# Fitting a nanobody to a greasy helical surface

Leucine, valine and phenylalanine offer no side-chain hydrogen bonds to steer a binder into place, so a site rich in them has to be recognized largely by shape. Our target, a nitrile hydratase alpha/thiocyanate hydrolase gamma domain-containing protein from Arenimonas, spreads such a site across helices and loops.

Target sequence: MANNLSEKTVDALLDKLSSDDDFRARFQQNPREATRSLGTGDPAVDSLPETPMPALADKKALAGSRAKVKDALVTSAYPFQPIHLDMPER

Starting nanobody: QVQLVESGGGLVQAGGSLRLSCAASGSGDLIIAMGWYRQAPGKQRELVAAINILGAIEYADSVKGRFTISRGNAKNTVYLQMNSLSVEDTAVYYCAALVITARGGGGDRDGYTYWGQGTQVTVSS

Co-folded model of the target and the binder:
Amino acid sequence: MANNLSEKTVDALLDKLSSDDDFRARFQQNPREATRSLGTGDPAVDSLPETPMPALADKKALAGSRAKVKDALVTSAYPFQPIHLDMPER
Amino acid sequence: QVQLVESGGGLVQAGGSLRLSCAASGSGDLIIAMGWYRQAPGKQRELVAAINILGAIEYADSVKGRFTISRGNAKNTVYLQMNSLSVEDTAVYYCAALVITARGGGGDRDGYTYWGQGTQVTVSS
Repeated sequence: MANNLSEKTVDALLDKLSSDDDFRARFQQNPREATRSLGTGDPAVDSLPETPMPALADKKALAGSRAKVKDALVTSAYPFQPIHLDMPER
Repeated sequence: QVQLVESGGGLVQAGGSLRLSCAASGSGDLIIAMGWYRQAPGKQRELVAAINILGAIEYADSVKGRFTISRGNAKNTVYLQMNSLSVEDTAVYYCAALVITARGGGGDRDGYTYWGQGTQVTVSS
């Protein structure tokens, strides 16, 4: 299966990461376990790291751009590849 | 507007190592993913490695096991550790960032890819 998180999982993550300070702290320390705790049953959660992240995205920025963040996270065959310009430089 | 500054390129003998850095500045925008692409003369730019806002990482098959992407402690900084280099790794390496404008609101704003100016990596045999 591709390593992309499902829409359900991304929605749940964005809801918590944009609003819940306790969840944000847990996610920063162990993204995989924090995401698994959401209970969405998504096997792609295993592709997330189990180690602390140096920084998290700003909670208000995530809330303000939620739809586009969700779209970017769910549409790529590579869960973290920049959206389209895989063509020569323009 | 986001600007990307790469550093760390240079000349290295085959089998050697280099570490590239990329820092994004001019923020107010949300960076969803950062990564490295490379372009050798006469070839198309290709993905090398990327890491997204959730910490998930992707590598090109040709660099797996030799290259490592990581985030720095400084916000919006990524590193590419390149080990076991060969002449086939010779290219200009570009930092790239997928950026969403916080002011976009859902209107006609862009999820836009910004590119650095590139840093030359030359591997001699």

The structures here are computed, and every change in binding is a prediction rather than a measurement. Numbering is sequential along each chain, not an antibody scheme. Each step is compared with the reference, the best design so far, and changes are always to the binder.

## CDR3 and the target's lysine

Step 1, R109->Y with G111->D, leaves the predicted interaction about as strong as the starting design's, and neither change is kept. R109 only grazes target K68, whereas the tyrosine lies against target G64 and S65 and hydrogen-bonds to the G64 backbone. D111 adds a salt bridge to target K68. Plausible new contacts need not add up to a gain.

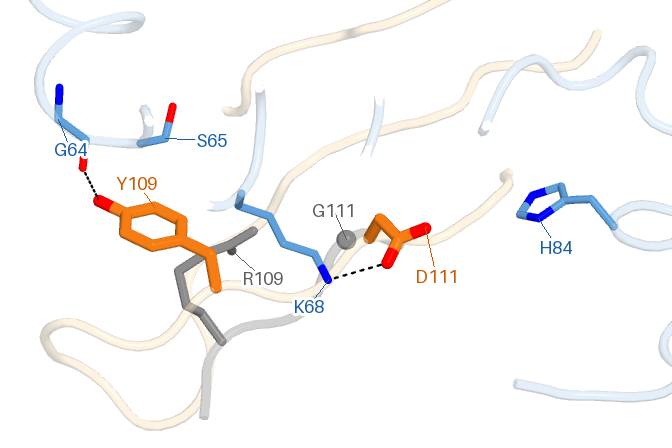
R109->Y and G111->D near target G64, S65 and K68, with old side chains gray, new ones orange and target residues blue. Each close-up shows one of several predicted models, with close polar atoms joined by dashes; the text goes by what most predictions agree on, which may be fewer bonds.

## CDR2 and the leucine-rich patch

In step 2, the variant with L54->W and I57->Y is predicted to bind worse than the reference. Binder L54 nestles against target L13, F27 and L73. Tryptophan keeps these and reaches target L5, L14, L17 and L48, while position 57 has no stable contact either way. The larger ring may crowd the patch.

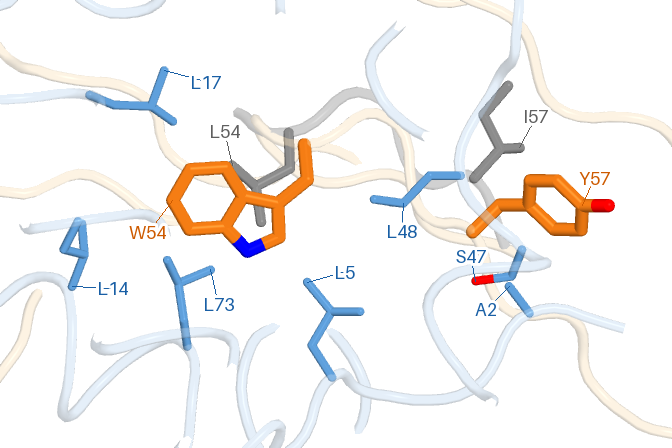
L54->W and I57->Y, with target L5, L14, L17, L48 and L73.

Predicted affinity after step 3, I53->W with I57->V, turns out far lower. Binder I53 rests on target A57 and L73, and the variant cannot be placed reliably. Since binder I57 has no steady partner, the tryptophan's bulk is the likelier cause.

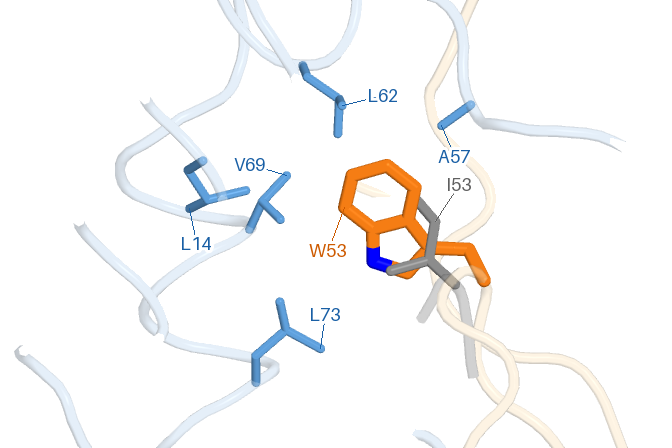
I53->W overlaid on the reference pose, near target A57, L62, V69 and L73.

## Where the loops meet the target's helix

Step 4 combines I32->D, A56->M and I57->L, and the modelled outcome is a loss. Binder I32 leans on target V69, while the aspartate meets target A72 in a shifted pose. M56 firms up a faint contact with target L48, and L57 finds no partner. Putting a charge against a nonpolar surface probably carries a cost.

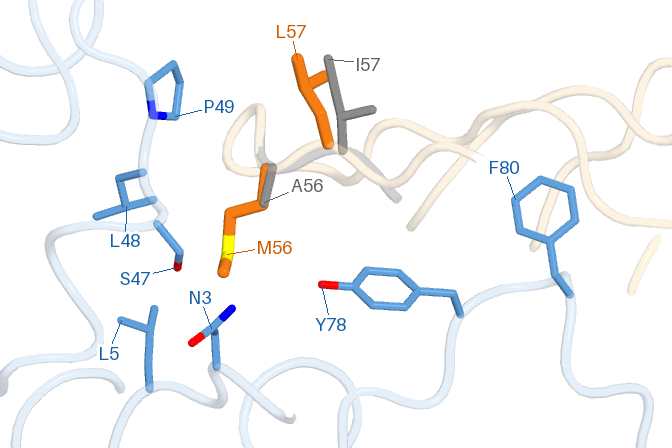
A56->M and I57->L, with target S47, L48 and P49.

For step 5, L30->I, E58->K and L98->Y, the prediction is roughly neutral, so the start remains the reference. I30 settles on target A61 and V69, which leucine only brushes. K58 retains target F80 and adds N3, and Y98 reaches target Y78.

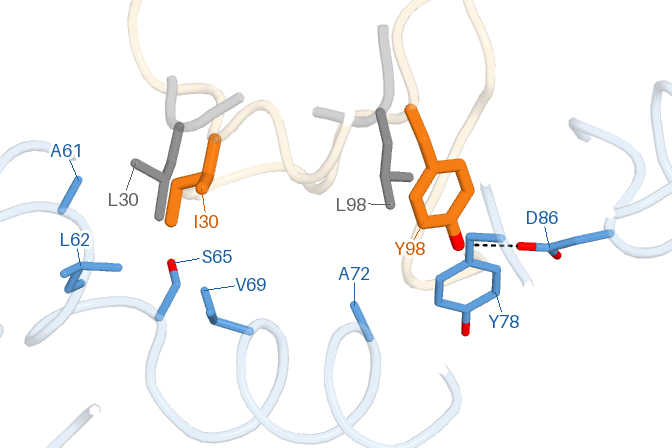
L98->Y and L30->I, with target A61, V69, A72 and Y78.

Step 6, G28->I with L98->Y, makes the predicted interaction stronger, and this variant becomes the reference. Binder L98 skims target A72 and I83, whereas the longer tyrosine sits against A72. Elsewhere, binder R109 gains target S65 and binder I100 loses target V69. The ring may fill space better, but it also appears in neutral step 5, so I28 could matter despite having no lasting target contact.

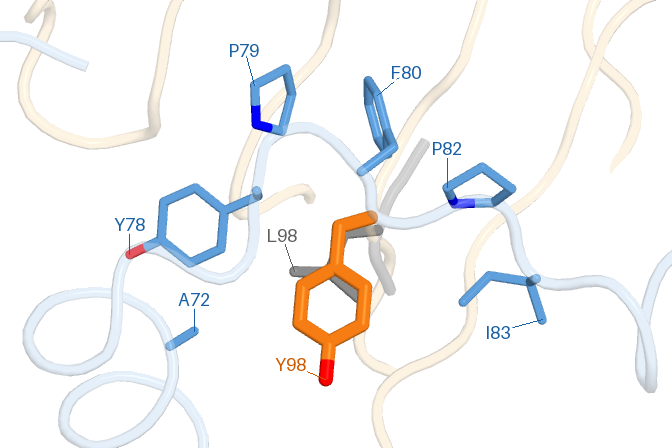
L98->Y among target A72, Y78, F80 and I83.

According to the prediction, step 7's N52->H and A97->W variant binds far worse. Histidine presses on target L73 and Y78, which asparagine hardly reaches, and binder R109 loses target S65. Position 97 stays clear of the target. The contacts do not explain so large a drop.

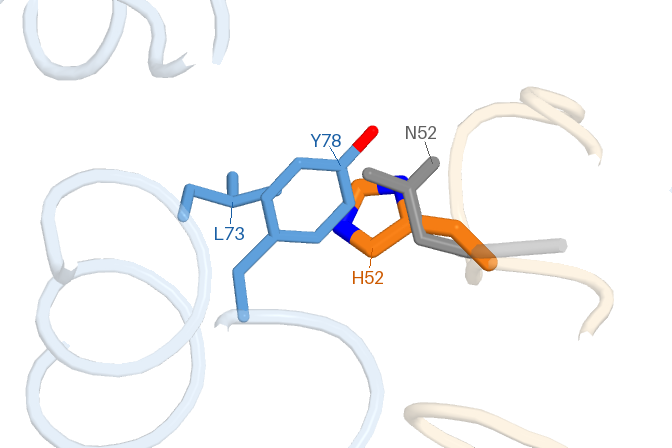
N52->H beside target L73 and Y78.

Computed affinity is far lower after step 8: I32->R, A97->L and Y114->E. No dependable pose emerges. Of the replaced residues, only I32 holds the target in the reference, through V69, A72 and Y78. As with aspartate earlier, a charged side chain seems ill suited to that spot.

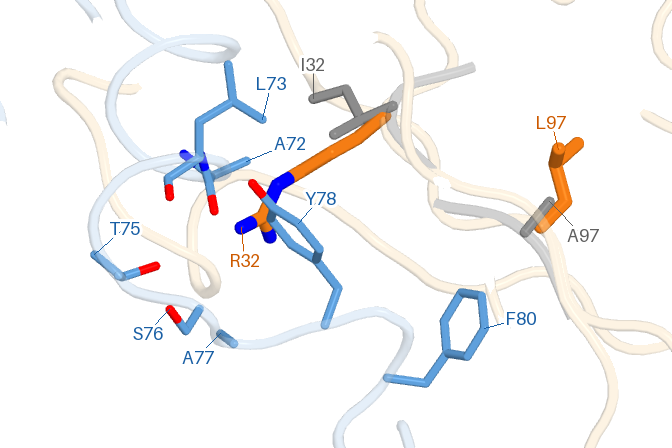
I32->R and A97->L overlaid on the reference pose, with target A72, L73 and Y78.

The predicted outcome of step 9, L30->T with I100->S, is a large loss, again with no trustworthy pose. Binder L30 covers target A61 and L62, and binder I100 lightly touches target S65 and K68. Both replacements are smaller and more polar, so they may give up useful hydrophobic burial.

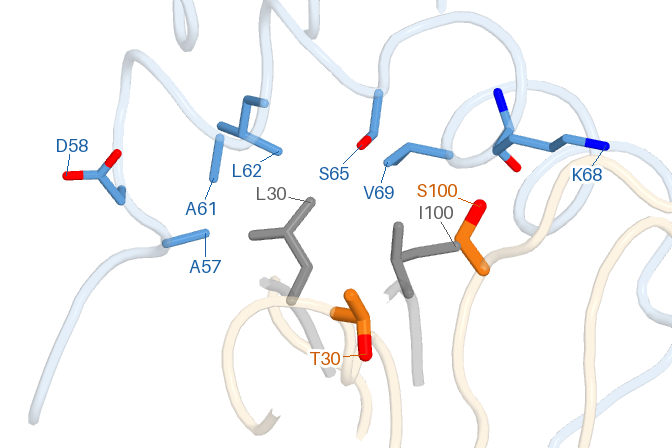
L30->T and I100->S overlaid on the reference pose, near target A61, L62, S65 and K68.

## Around the CDR2 tip

Step 10, A33->D with L54->M, amounts to a predicted setback. Methionine keeps leucine's partners and adds target L17. D33 keeps target Y78 and adds F80, while binder R109 loses target S65. Stripping water from a carboxylate beside aromatic rings may be costly, as may ordering a flexible methionine.

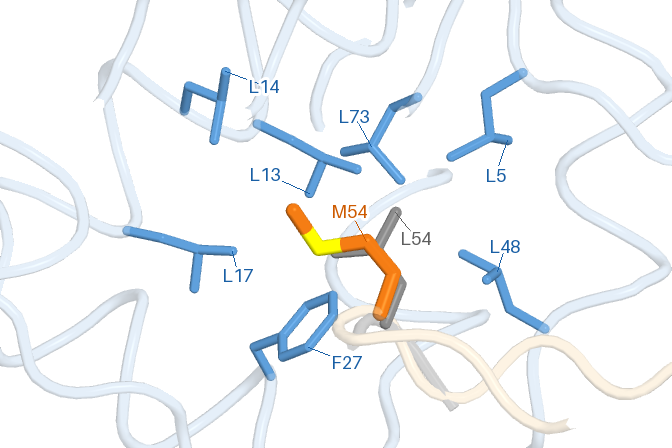
L54->M among target L13, L17, F27 and L73.

Step 11 brings G55->T, A96->S and G111->D, which strengthen the modelled interaction and all pass into the new reference. Glycine scarcely reaches target P49 and M53, but threonine's short, branched side chain fits against both, plus target F27 and P31. D111 forms a salt bridge with target K68, and S96 gives up a faint touch on target F80.

The pose shifts too: binder I32 and N52 gain target L73, and binder L54 trades target F27 for L5. Filling the space beside the glycine is an attractive explanation, though no change is tested alone.

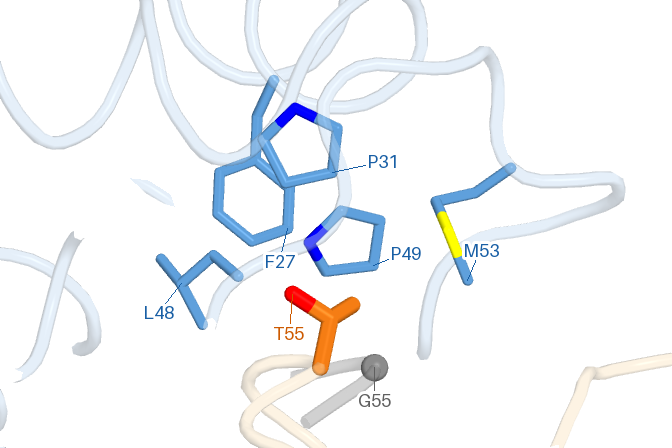
G55->T with target F27, P31, P49 and M53.

In step 12, the A50->D, L54->R and T113->I variant is expected to bind far worse, and its placement is uncertain. Binder A50 and T113 only graze target F80 and Y78, respectively, but binder L54 sits among target L5, V10, L13 and L73. Nothing in that cluster could balance arginine's charge, making it the leading suspect.

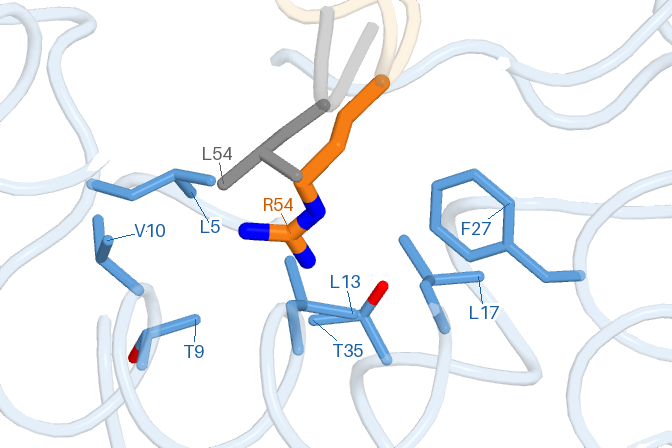
L54->R overlaid on the reference pose, among target L5, V10, L13 and F27.

Predicted affinity falls sharply in step 13, with L30->V, T55->D and D111->V. The shorter V30 loses target L62, D55 loses target F27 and P31, and V111 touches target K68 without a salt bridge. The pose moves, making some new contacts but pulling binder I32 off target V69 and binder L54 off target L5 and V10. Any of these losses could contribute.

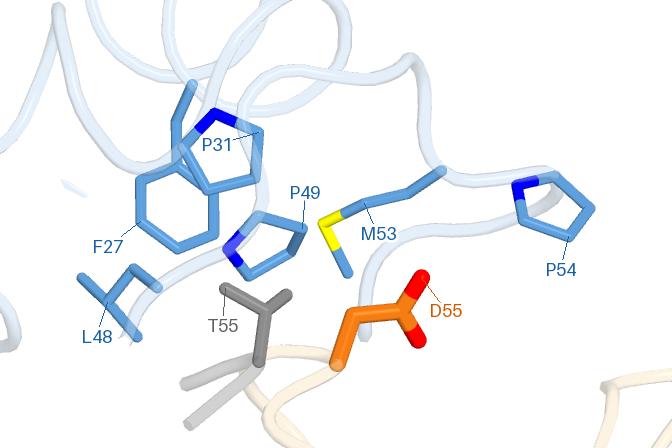
T55->D near target F27, P31, P49 and M53.

## The target's N-terminus and neighboring loops

For step 14, I53->T, A56->Y and Y98->W, the computed result is a large loss, with no convincing pose. In the reference, binder I53 meets target A57, binder A56 meets target L5, and binder Y98 meets target A72 and Y78. Threonine offers less nonpolar surface, and the larger rings may not fit.

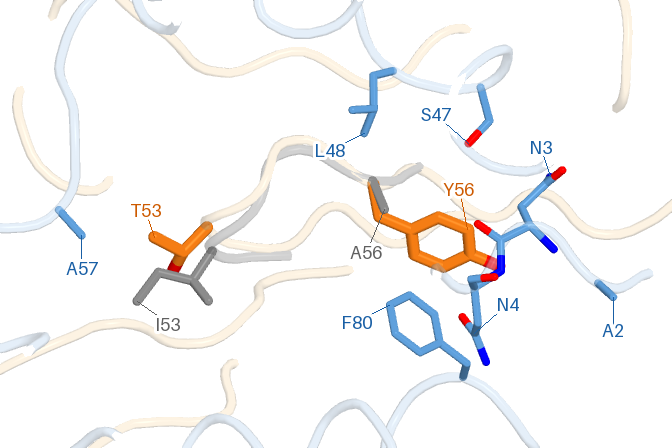
A56->Y and I53->T overlaid on the reference pose, near target N3, L48 and A57.

Step 15, E58->I with Y98->I, is predicted to be about neutral and is not kept. In a shifted pose, position 58 moves from target F80 to N3 and N4, and position 98 from target A72 and Y78 to F80, which binder A33 also picks up. Binder D110 and D111 lose their salt bridges to target K68, suggesting that other contacts can stand in for them.

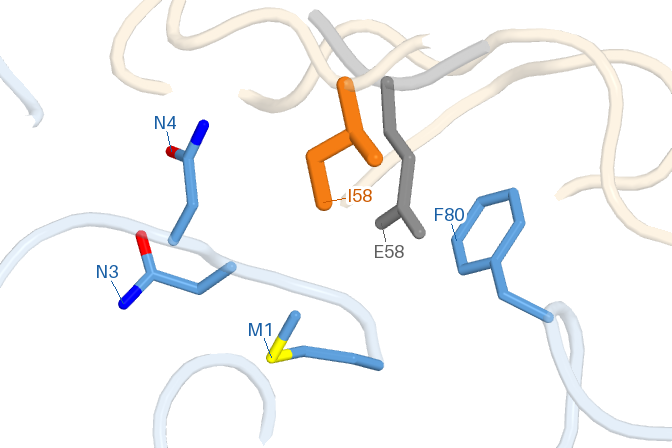
E58->I with target M1, N3, N4 and F80.

Step 16, A56->L with Y59->V, makes the predicted interaction much weaker. Position 56 swaps target L5 for S47 and L48, and position 59 loses a glancing contact with target N3. Binder I53 takes over target L73 from binder I32, while binder L54 and T55 lose target L5 and P31, respectively. Leucine may push its neighbors out of place, or Y59 may help support the loop.

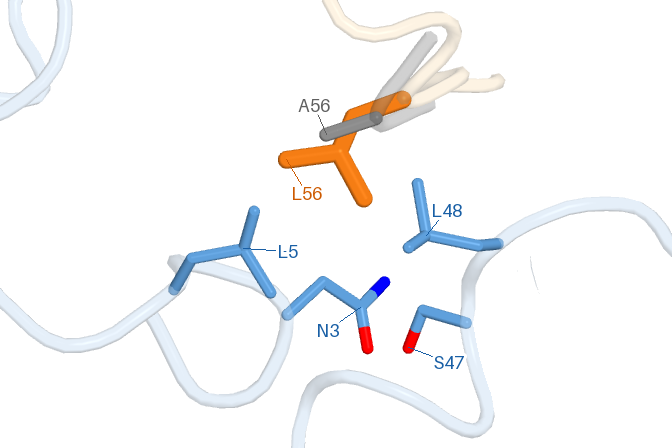
A56->L near target N3, L5, S47 and L48.

In step 17, the T55->G and E58->K variant is predicted to bind worse. Glycine gives up target F27 and P31 and only brushes P49 and M53, while K58 leaves target F80 for a faint touch on M1. Several of step 11's contact shifts reverse. Position 58 changes in two neutral steps, so the missing threonine is the likelier cause.

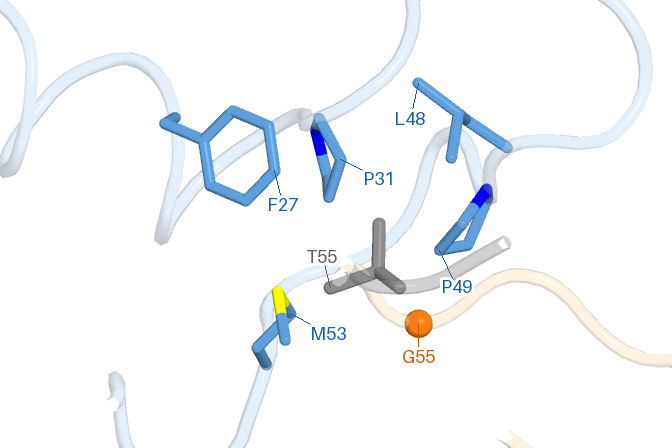
T55->G with target F27, P31, P49 and M53.

## The interface as a whole

The best design is the reference from step 11, carrying G28->I, G55->T, A96->S, L98->Y and G111->D. It is predicted to bind far better than the start, with a confidently modelled interface.

Final sequence: QVQLVESGGGLVQAGGSLRLSCAASGSIDLIIAMGWYRQAPGKQRELVAAINILTAIEYADSVKGRFTISRGNAKNTVYLQMNSLSVEDTAVYYCSAYVITARGGGGDRDDYTYWGQGTQVTVSS

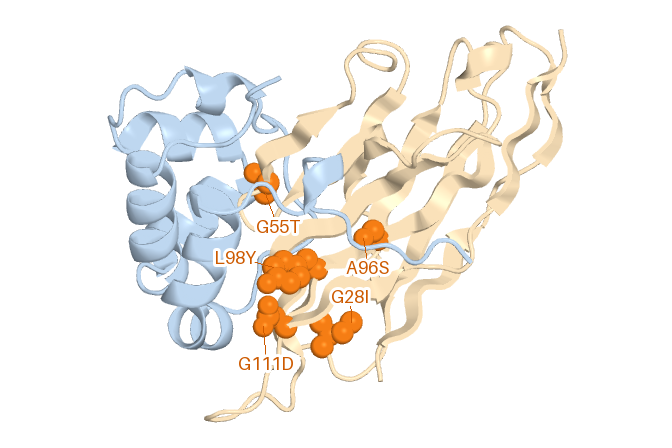
The final complex, with the target pale blue, the binder pale orange and side chains that differ from the start as orange spheres.

The predictions favor a compact, mostly nonpolar CDR2 tip: I53 against target A57, L54 in the target's leucine-rich patch, a short, branched T55 against target F27, P31, P49 and M53, and a small A56 beside target L5. In CDR1, they favor aliphatic side chains at 30, on target A61 and L62, and at 32, on target V69, A72 and L73.

Around that core, binder Y98 covers target A72 and Y78, framework Y37 hydrogen-bonds to the backbone of target P79, and binder D110 and D111 pair with target K68. Those salt bridges and binder positions 58 and 98 appear more negotiable.

The predictions disfavor variants that put charge at binder positions 32, 33, 54 or 55, or extra bulk at 53, 54 or 56, although each such change comes with others. On this surface, a side chain's size and polarity seem a better guide than how many residues it touches.